The binder covers a mostly helical face of an anti-anti-sigma factor from Streptomyces sp. TLI_171. Leucines, valines, an isoleucine and a phenylalanine make up the greasy part of this surface, while serine, threonine and several charged side chains offer polar partners.

The target: MLVGEEAVVSGHRLKASTRRVGPMVVCSFSGDVVQEAAAVAENVLDKALAEEPAVLGVDLSGVGLFTSTGLNVLIQVRKRAAATEIPLVLIAPSLGVRRVLELTETGFLFPAFDTAEQAVSGLDGLTGGRGAV

The starting design, a 92-residue minibinder: SPEERAEHEEAFVRFHELDQQVDEPLVMEYFAAVDRGDEAEARRLFEEILAGVDPAVRRELARLALILGGRRFPDLPPDERILTLKMGHPAQ

The predicted pose of the binder on its target:
Amino acid sequence: MLVGEEAVVSGHRLKASTRRVGPMVVCSFSGDVVQEAAAVAENVLDKALAEEPAVLGVDLSGVGLFTSTGLNVLIQVRKRAAATEIPLVLIAPSLGVRRVLELTETGFLFPAFDTAEQAVSGLDGLTGGRGAV
Amino acid sequence: SPEERAEHEEAFVRFHELDQQVDEPLVMEYFAAVDRGDEAEARRLFEEILAGVDPAVRRELARLALILGGRRFPDLPPDERILTLKMGHPAQ
């Protein structure tokens, strides 16, 4: 079942949905990840993390405006995911997201893939027992 | 190196903690004005944004912004670098 949440503040909308793709739980975001939406974005990601997936995927293909606030959400959730040995990966980060990662030189924190299926395949061998090529 | 990567992450977390005094809605308006070429409004917004930040916090933000983006924007004035990093805006 798809789980969706939405935040709208001062005309800046963020929509989120969560789905499972094999061993991965994927949170997909569309809209702006700005200060007013940070709590919703973090809550969606933490709820997905609580399902204890083998991998947490964050689909940012629909993200328009992405600020340092959005990056902080990713960093904080990544830290919490790492505490339970769950990798956080990005799926199809938009131009705005990629710009922030480049500007801050933090892109090394987040493996990025074009699709969720590629992300699952890209974790072969390291996760043991999963369908690896 | 892992040490350099950890230092970068820590600098960003600290930057984000301090940039709470920088009014993000106003920075959004600032870059919208820059993008449409409205120089007078951009200048007004720039002054308003920085007036809302304690001088010591502004100095530390500028120092962190140099660490985080100095290679990308070597010629950008310190205060403008803060706003650029906060918004992820291309340096123009």
């Amino acid at each position: 079942m798809l789980v969706g949440e939405e935040a709208v503040v001062s005309g800046h909308r963020l929509k989120a949905s969560t789905r499972r793709v094999g061993p991965m739980v994927v949170c997909s975001f569309s809209g702006d990840v700005v200060q007013e939406a940070a709590a919703v974005a973090e809550n969606v990601l933490d709820k997905a993390l609580a399902e204890e997936p083998a991998v947490l995927g964050v689909d940012l293909s629909g993200v328009g405006l992405f600020t340092s606030t959005g990056l902080n959400v990713l960093i904080q959730v990544r830290k919490r995911a790492a505490a339970t040995e769950i990798p956080l990966v990005l799926i199809a980060p938009s131009l705005g997201v990629r710009r922030v990662l480049e500007l801050t030189e933090t892109g090394f924190l987040f493996p990025a893939f074009d699709t969720a299926e590629q992300a699952v395949s890209g974790l072969d061998g390291l996760t043991g027992g999963r369908g690896a090529v | 190196s892992p040490e350099e990567r950890a230092e970068h992450e820590e600098a960003f977390v600290r930057f984000h903690e301090l940039d709470q005094q920088v009014d993000e809605p106003l920075v959004m308006e600032y870059f919208a004005a820059v993008d449409r070429g409205d120089e007078a409004e951009a200048r007004r917004l720039f002054e308003e944004i920085l007036a809302g930040v304690d001088p010591a916090v502004r100095r530390e933000l500028a120092r962190l912004a140099l660490i985080l983006g100095g290679r990308r924007f070597p010629d950008l004035p310190p205060d403008e670098r803060i706003l650029t990093l906060k918004m992820g805006h291309p340096a123009q």

Every structure and binding effect here comes from computation, with nothing measured. Each mutant is compared with the parent sequence, meaning the best design so far, and all edits are in the binder.

How does M28S fare against the parent sequence?

Result: About equally, by prediction. Met28, in the binder's second helix, lies against target His12 and Val34, whereas the small serine keeps no steady contact. Binder Glu24 meanwhile gains a hydrogen bond to target Thr67. The methionine's contacts seem dispensable, but with no advantage the edit is left behind.

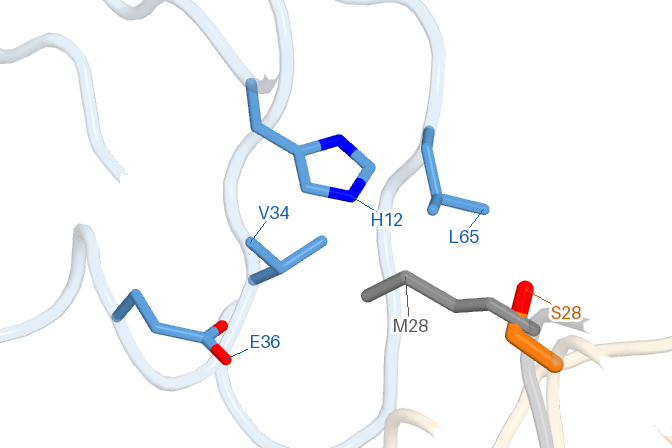
M28S near target His12, Val34 and Leu65, with the old side chain gray, the new one orange and target residues blue. Here and below, any dashes link polar atoms that lie close in one sampled model; the discussion ignores those that don't recur across predictions.

Is the L85A mutant better, worse or the same?

Result: Predicted to be worse. Leu85, in the fifth helix, touches target Leu103, and with alanine the complex cannot be modelled reliably. Leucine's bulk may support that hydrophobic contact or the binder's own fold.

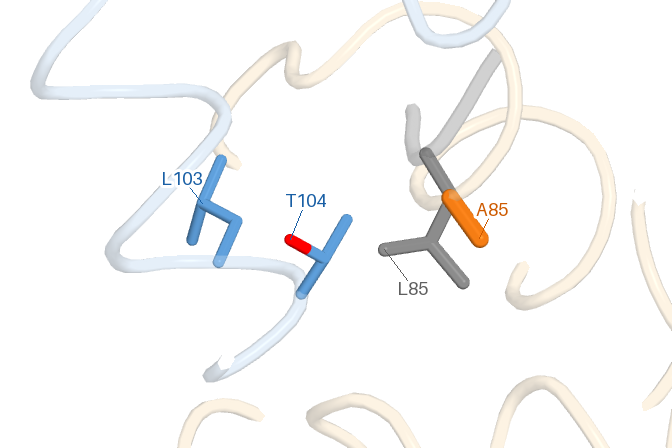
L85A beside target Leu103 and Thr104.

Is the mutant with F12Q and F73L predicted to bind more strongly?

Result: No, it is predicted to bind more weakly. Phe12, in the first helix, spreads across target Ser68, Leu71, Asn72, Ile75 and Thr104, and the loop residue Phe73 meets target Leu103. No dependable complex emerges. Polar glutamine plausibly suits a greasy patch poorly, but either edit could be responsible.

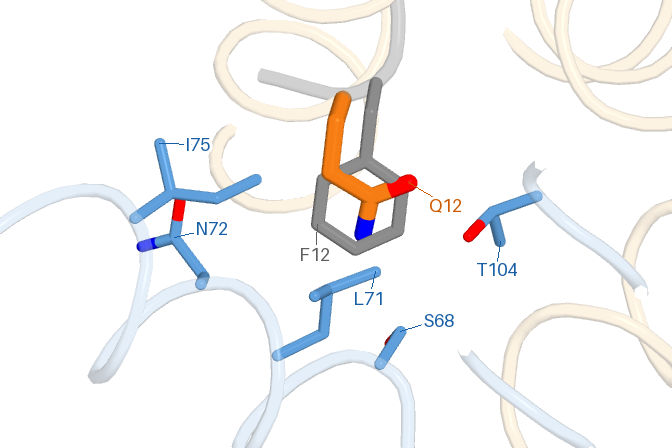
F12Q among target Ser68, Leu71, Asn72, Ile75 and Thr104.

What is the expected effect of H8R together with F12I?

Result: Essentially none. In the first helix, His8 hydrogen-bonds to target Glu105, and arginine forms a salt bridge instead. Isoleucine touches only target Ile75 and Thr106, a smaller footprint than the phenylalanine's. The edits could both be neutral or could cancel out, and the parent sequence stays.

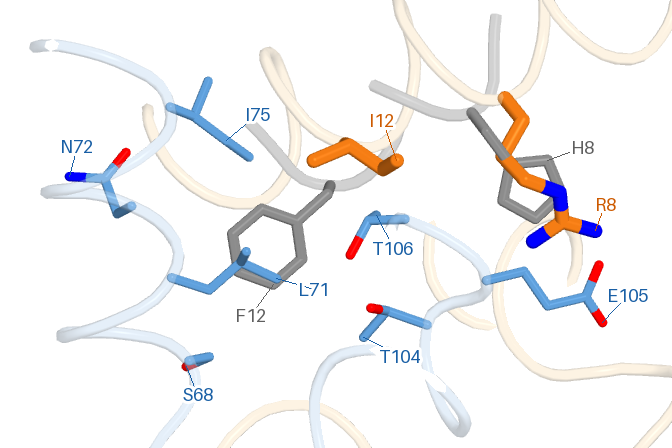
F12I and H8R with target residues including Ile75, Glu105 and Thr106.

What is the binding outcome of H16L with G88A?

Result: A predicted improvement. His16, in the first helix, rests on target Thr69 and Asn72, while leucine rests on Ser68 and Asn72. Loop residue Gly88 only grazes the target, but alanine's methyl group reaches target Val100. Binder Glu24 gains a hydrogen bond to target Thr67, although binder Phe12 loses touch with target Ser68, Asn72 and Ile75. Added nonpolar surface may help at either site, and both edits enter the parent sequence.

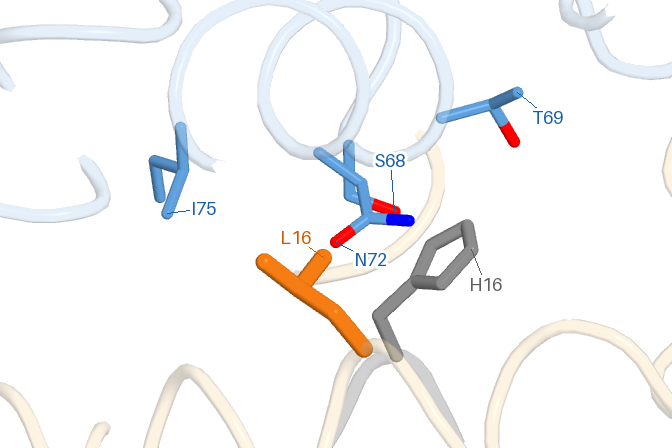
H16L near target Ser68, Thr69, Asn72 and Ile75.

How does R5H compare with this new parent sequence?

Result: It fares better in the prediction. Early in the first helix, arginine and histidine both lean on target Phe108, so the contacts do not explain the gain. Perhaps a compact ring suits an aromatic neighbor better than a long, charged chain does. His5 is carried forward.

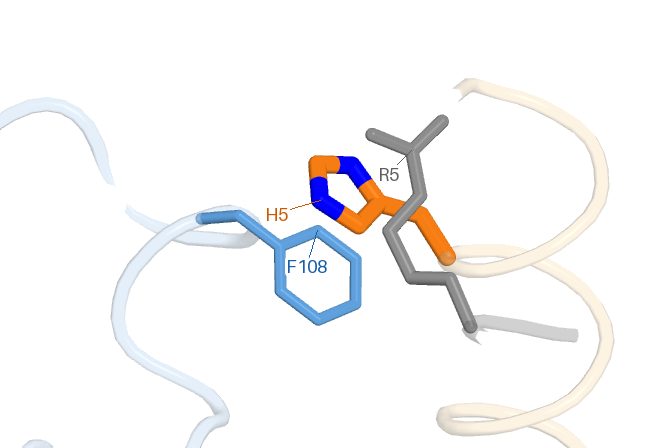
R5H beside target Phe108.

Is L16F combined with E24D better, worse or the same?

Result: Far worse, as predicted, with no trustworthy placement of the binder. In the parent sequence, Leu16 sits against target Ser68 and Asn72. Glu24, in the second helix, hydrogen-bonds to target Thr67, Thr69 and the backbone of Gln35. A bulkier ring could crowd the first site and a shorter acid could fall short at the second, but this mutant cannot separate the two.

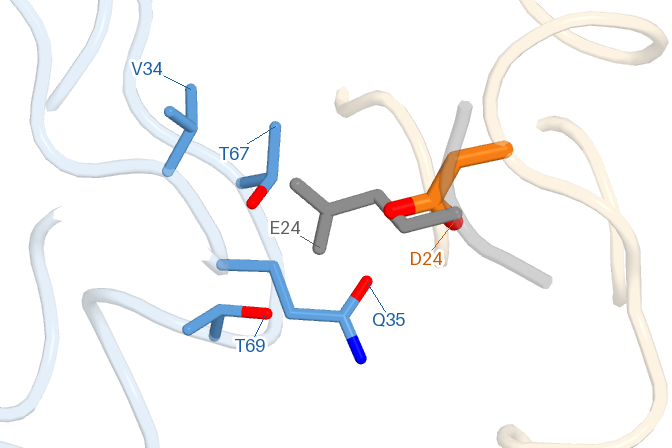
E24D near target Val34, Gln35, Thr67 and Thr69.

Is H8R on its own predicted to strengthen binding?

Result: No, the computed binding is weaker. His8 now donates a hydrogen bond to the backbone of target Thr104 and lies along Glu105. Arginine trades that bond for a salt bridge to Glu105, and binder Phe12 regains target Ile75. An exposed salt bridge competes with water and may be worth less than a well-placed backbone bond.

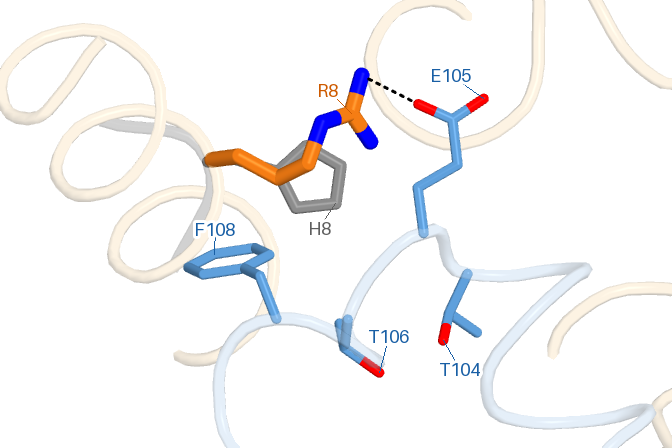
H8R with target Thr104, Glu105, Thr106 and Phe108.

What should we expect from G70A?

Result: It is expected to enhance binding. Position 70 is in the fourth helix, and neither residue has a steady contact with the target. Alanine favors helices much more than glycine does, so the gain may come from a steadier binder. Ala70 joins the parent sequence.

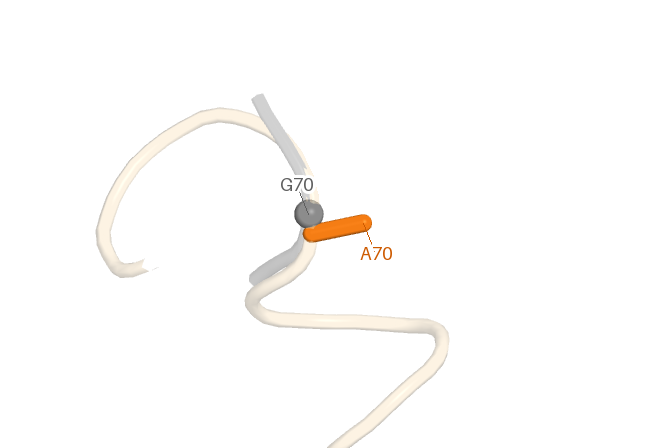
G70A, with no target residue close enough to be drawn.

What happens to binding with H5V and E24S?

Result: A large predicted reduction, and no reliable complex. The edits remove the histidine that meets target Phe108 and the glutamate that bonds to target Gln35, Thr67 and Thr69. Serine is probably too short to span those partners, though the valine may share the blame.

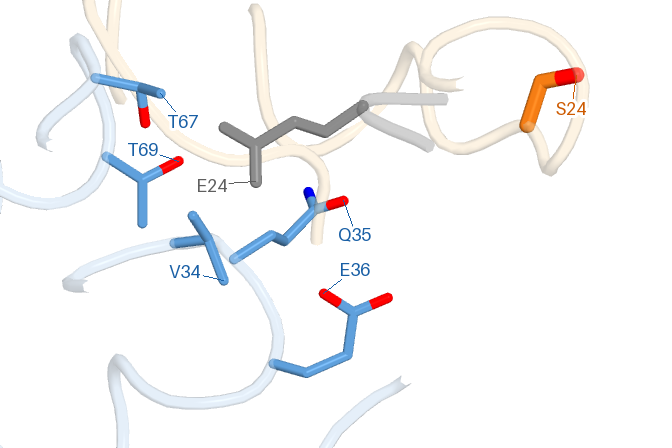
E24S, laid onto the earlier design's pose, near target Gln35, Thr67 and Thr69.

How does the L85Y mutant fare?

Result: Far worse, according to the prediction. In the current parent sequence Leu85 only brushes target Ser68, yet tyrosine leaves the binder without a convincing placement. Since both a smaller and a larger residue lose here, leucine's fit may matter mainly for the binder's own structure.

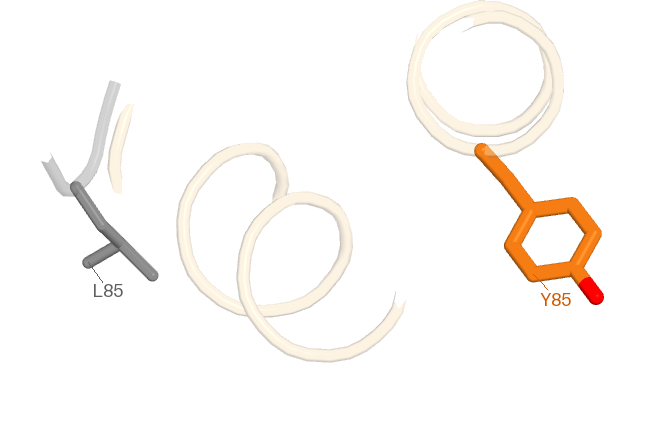
L85Y, laid onto the earlier design's pose, with no target residue close enough to be drawn.

Is E24P better, worse or the same?

Result: Predicted to be far worse, with no dependable model of the complex. Glu24 uses both its backbone and its side chain in hydrogen bonds to target Gln35, Thr67 and Thr69. Proline has neither a carboxylate nor a backbone NH, so it probably cannot sustain this network.

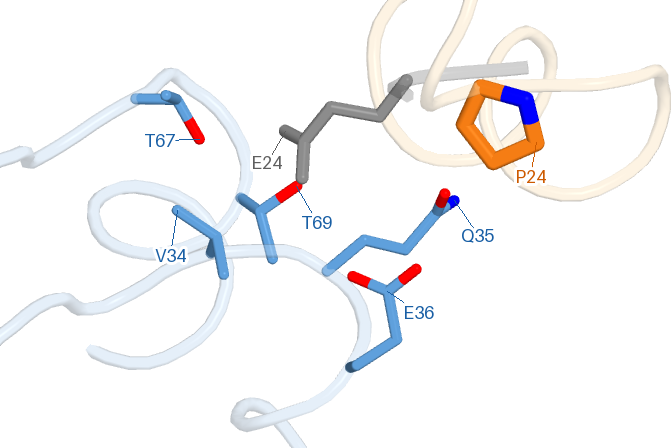
E24P, laid onto the earlier design's pose, near target Gln35, Thr67 and Thr69.

Is the E9S mutant predicted to bind more strongly?

Result: No, much more weakly. Glu9, in the first helix, forms a salt bridge with target Arg78 and touches Leu109, while serine merely skims target Phe108. Other contacts shift too: binder Val13 picks up target Ile75, but binder Arg72 loses its salt bridge to target Glu102. Glutamate's charge and reach probably both help seat this helix.

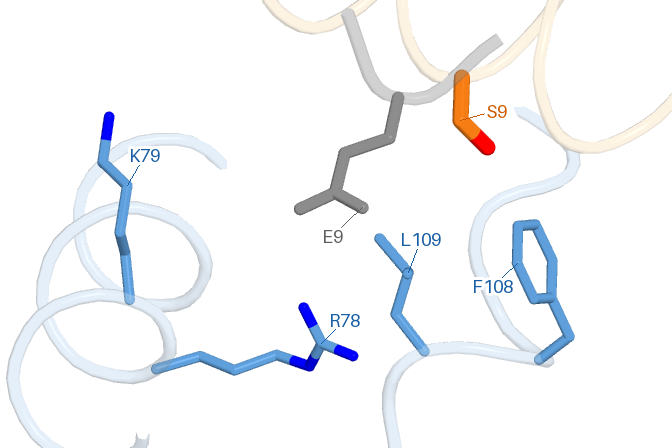
E9S with target Arg78, Lys79, Phe108 and Leu109.

What is the expected effect of E24D alone?

Result: It is expected to diminish binding greatly. Aspartate keeps the hydrogen bonds to target Gln35 and Thr69 but loses the one to Thr67. The charge is unchanged and the side chain is one carbon shorter, which suggests that reach matters here. This edit could by itself account for the earlier loss alongside L16F.

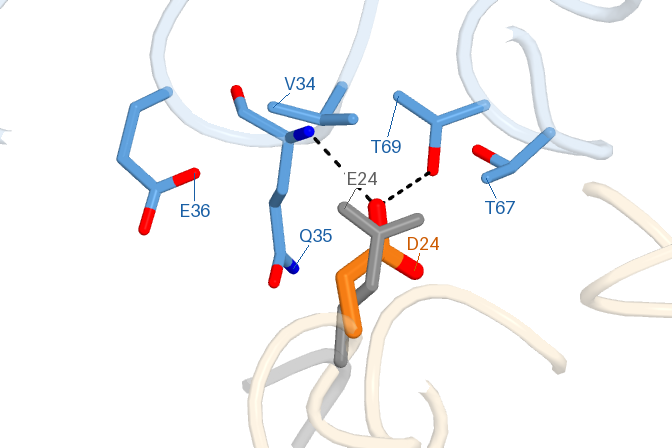
E24D among target Gln35, Glu36, Thr67 and Thr69.

What is the outcome of P25R with R71F?

Result: A large reduction in predicted binding. Pro25, in the second helix, hardly reaches target Gln35, and arginine there gains a salt bridge to target Glu36. In the fourth helix, Arg71 gives up its salt bridge to target Glu105 for a phenylalanine with no lasting contact. The lost charge pair may be the cost, or proline's rigidity may help position neighboring Glu24.

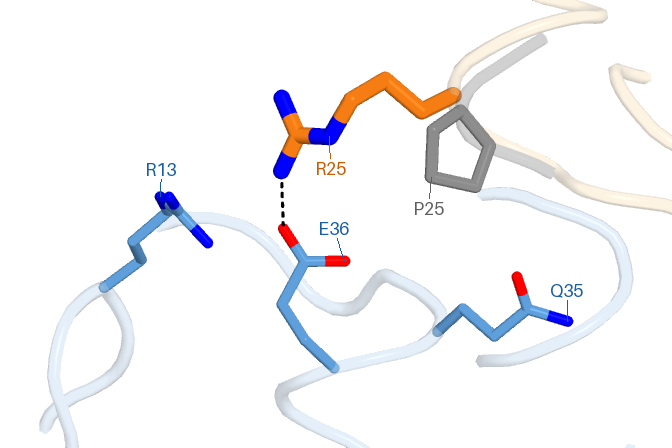
P25R near target Arg13, Gln35 and Glu36.

How does M87Q fare against the parent sequence?

Result: Worse, by prediction. Met87, in the fifth helix, nestles against target Thr67, whereas glutamine only grazes target Leu65, Phe66 and Thr67. The two are similar in length, so the spot seems to prefer a nonpolar side chain to an amide.

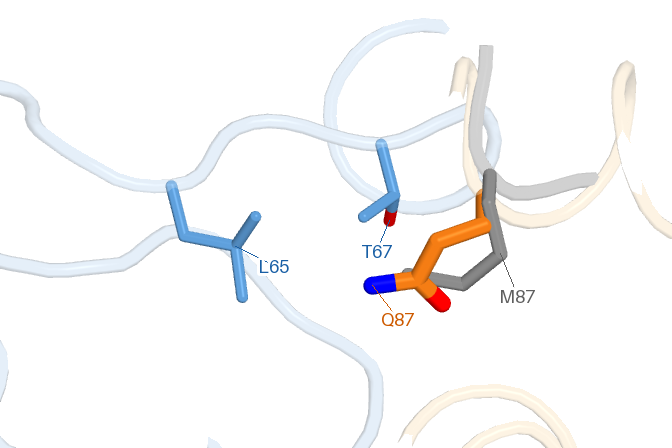
M87Q beside target Leu65 and Thr67.

Is F12I paired with V22I better, worse or the same?

Result: Predicted to be better. Phe12 contacts target Leu71, Thr104 and Thr106; isoleucine keeps Leu71 and Thr106, and binder Leu16 now reaches target Leu71 too. Loop position 22 makes only glancing contact with target Gln35 either way. The smaller residue at 12 may let the first helix settle closer, but neither edit is tested alone. Both are carried forward.

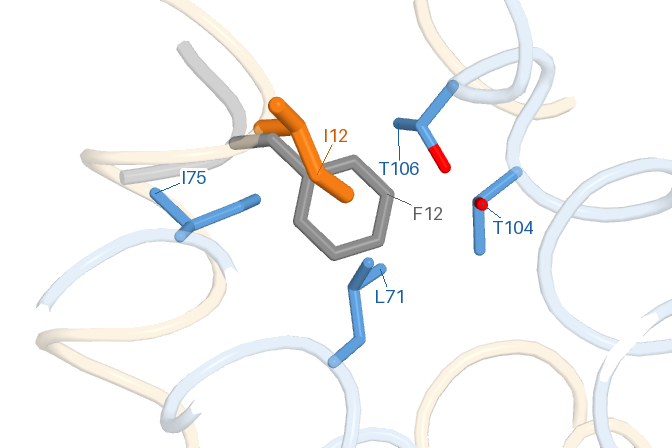
F12I with target Leu71, Ile75, Thr104 and Thr106.

Is the mutant with L16H and R71V predicted to bind more strongly?

Result: No, far more weakly. Histidine at 16 keeps target Ser68 and Asn72 but loses Leu71. Position 71 of the binder scarcely meets target Glu105 as either arginine or valine. Losing the leucine-to-leucine contact is a plausible cause, though valine, a poor helix former, could also unsettle the fourth helix.

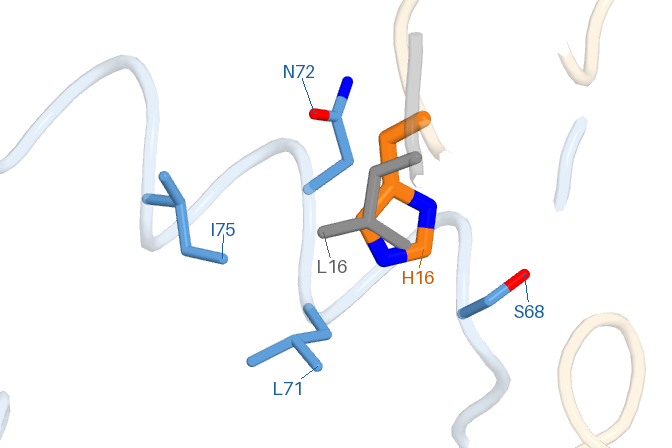
L16H near target Ser68, Leu71, Asn72 and Ile75.

The best design overall carries R5H, F12I, H16L, V22I, G70A and G88A. It is predicted to bind far better than the starting design, with a confidently modelled interface.

Its sequence: SPEEHAEHEEAIVRFLELDQQIDEPLVMEYFAAVDRGDEAEARRLFEEILAGVDPAVRRELARLALILGARRFPDLPPDERILTLKMAHPAQ

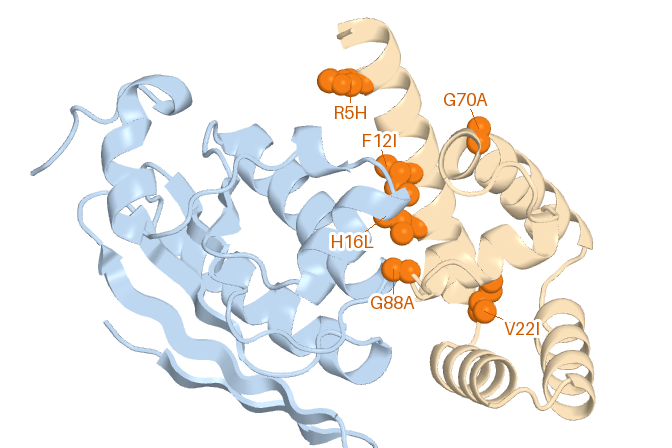
The whole final complex, with the target pale blue, the binder pale orange and side chains that differ from the start as orange spheres.

So what does this target want from a binder? The predictions favor two glutamates: one at binder position 24, long enough to bond with target Gln35, Thr67 and Thr69, and one at 9, paired with target Arg78. They favor histidine at 5 against target Phe108, and at 8 against the backbone around target Thr104 and Glu105.

Nonpolar side chains supply much of the rest. Binder Ile12 and Leu16 share target Leu71, and Ala88 meets target Val100, although each arrived with a second edit. Binder Met87 covers target Thr67, and Phe73 covers target Leu103. Binder Leu85 and Ala70 seem to help by supporting the fold, while position 28 tolerates serine.

The predictions argue against shortening either glutamate, putting proline at 24, resizing Leu85 or making position 87 polar. They also warn against counting a new salt bridge as a gain in itself, since no mutant that places a new arginine beside a target glutamate comes out ahead.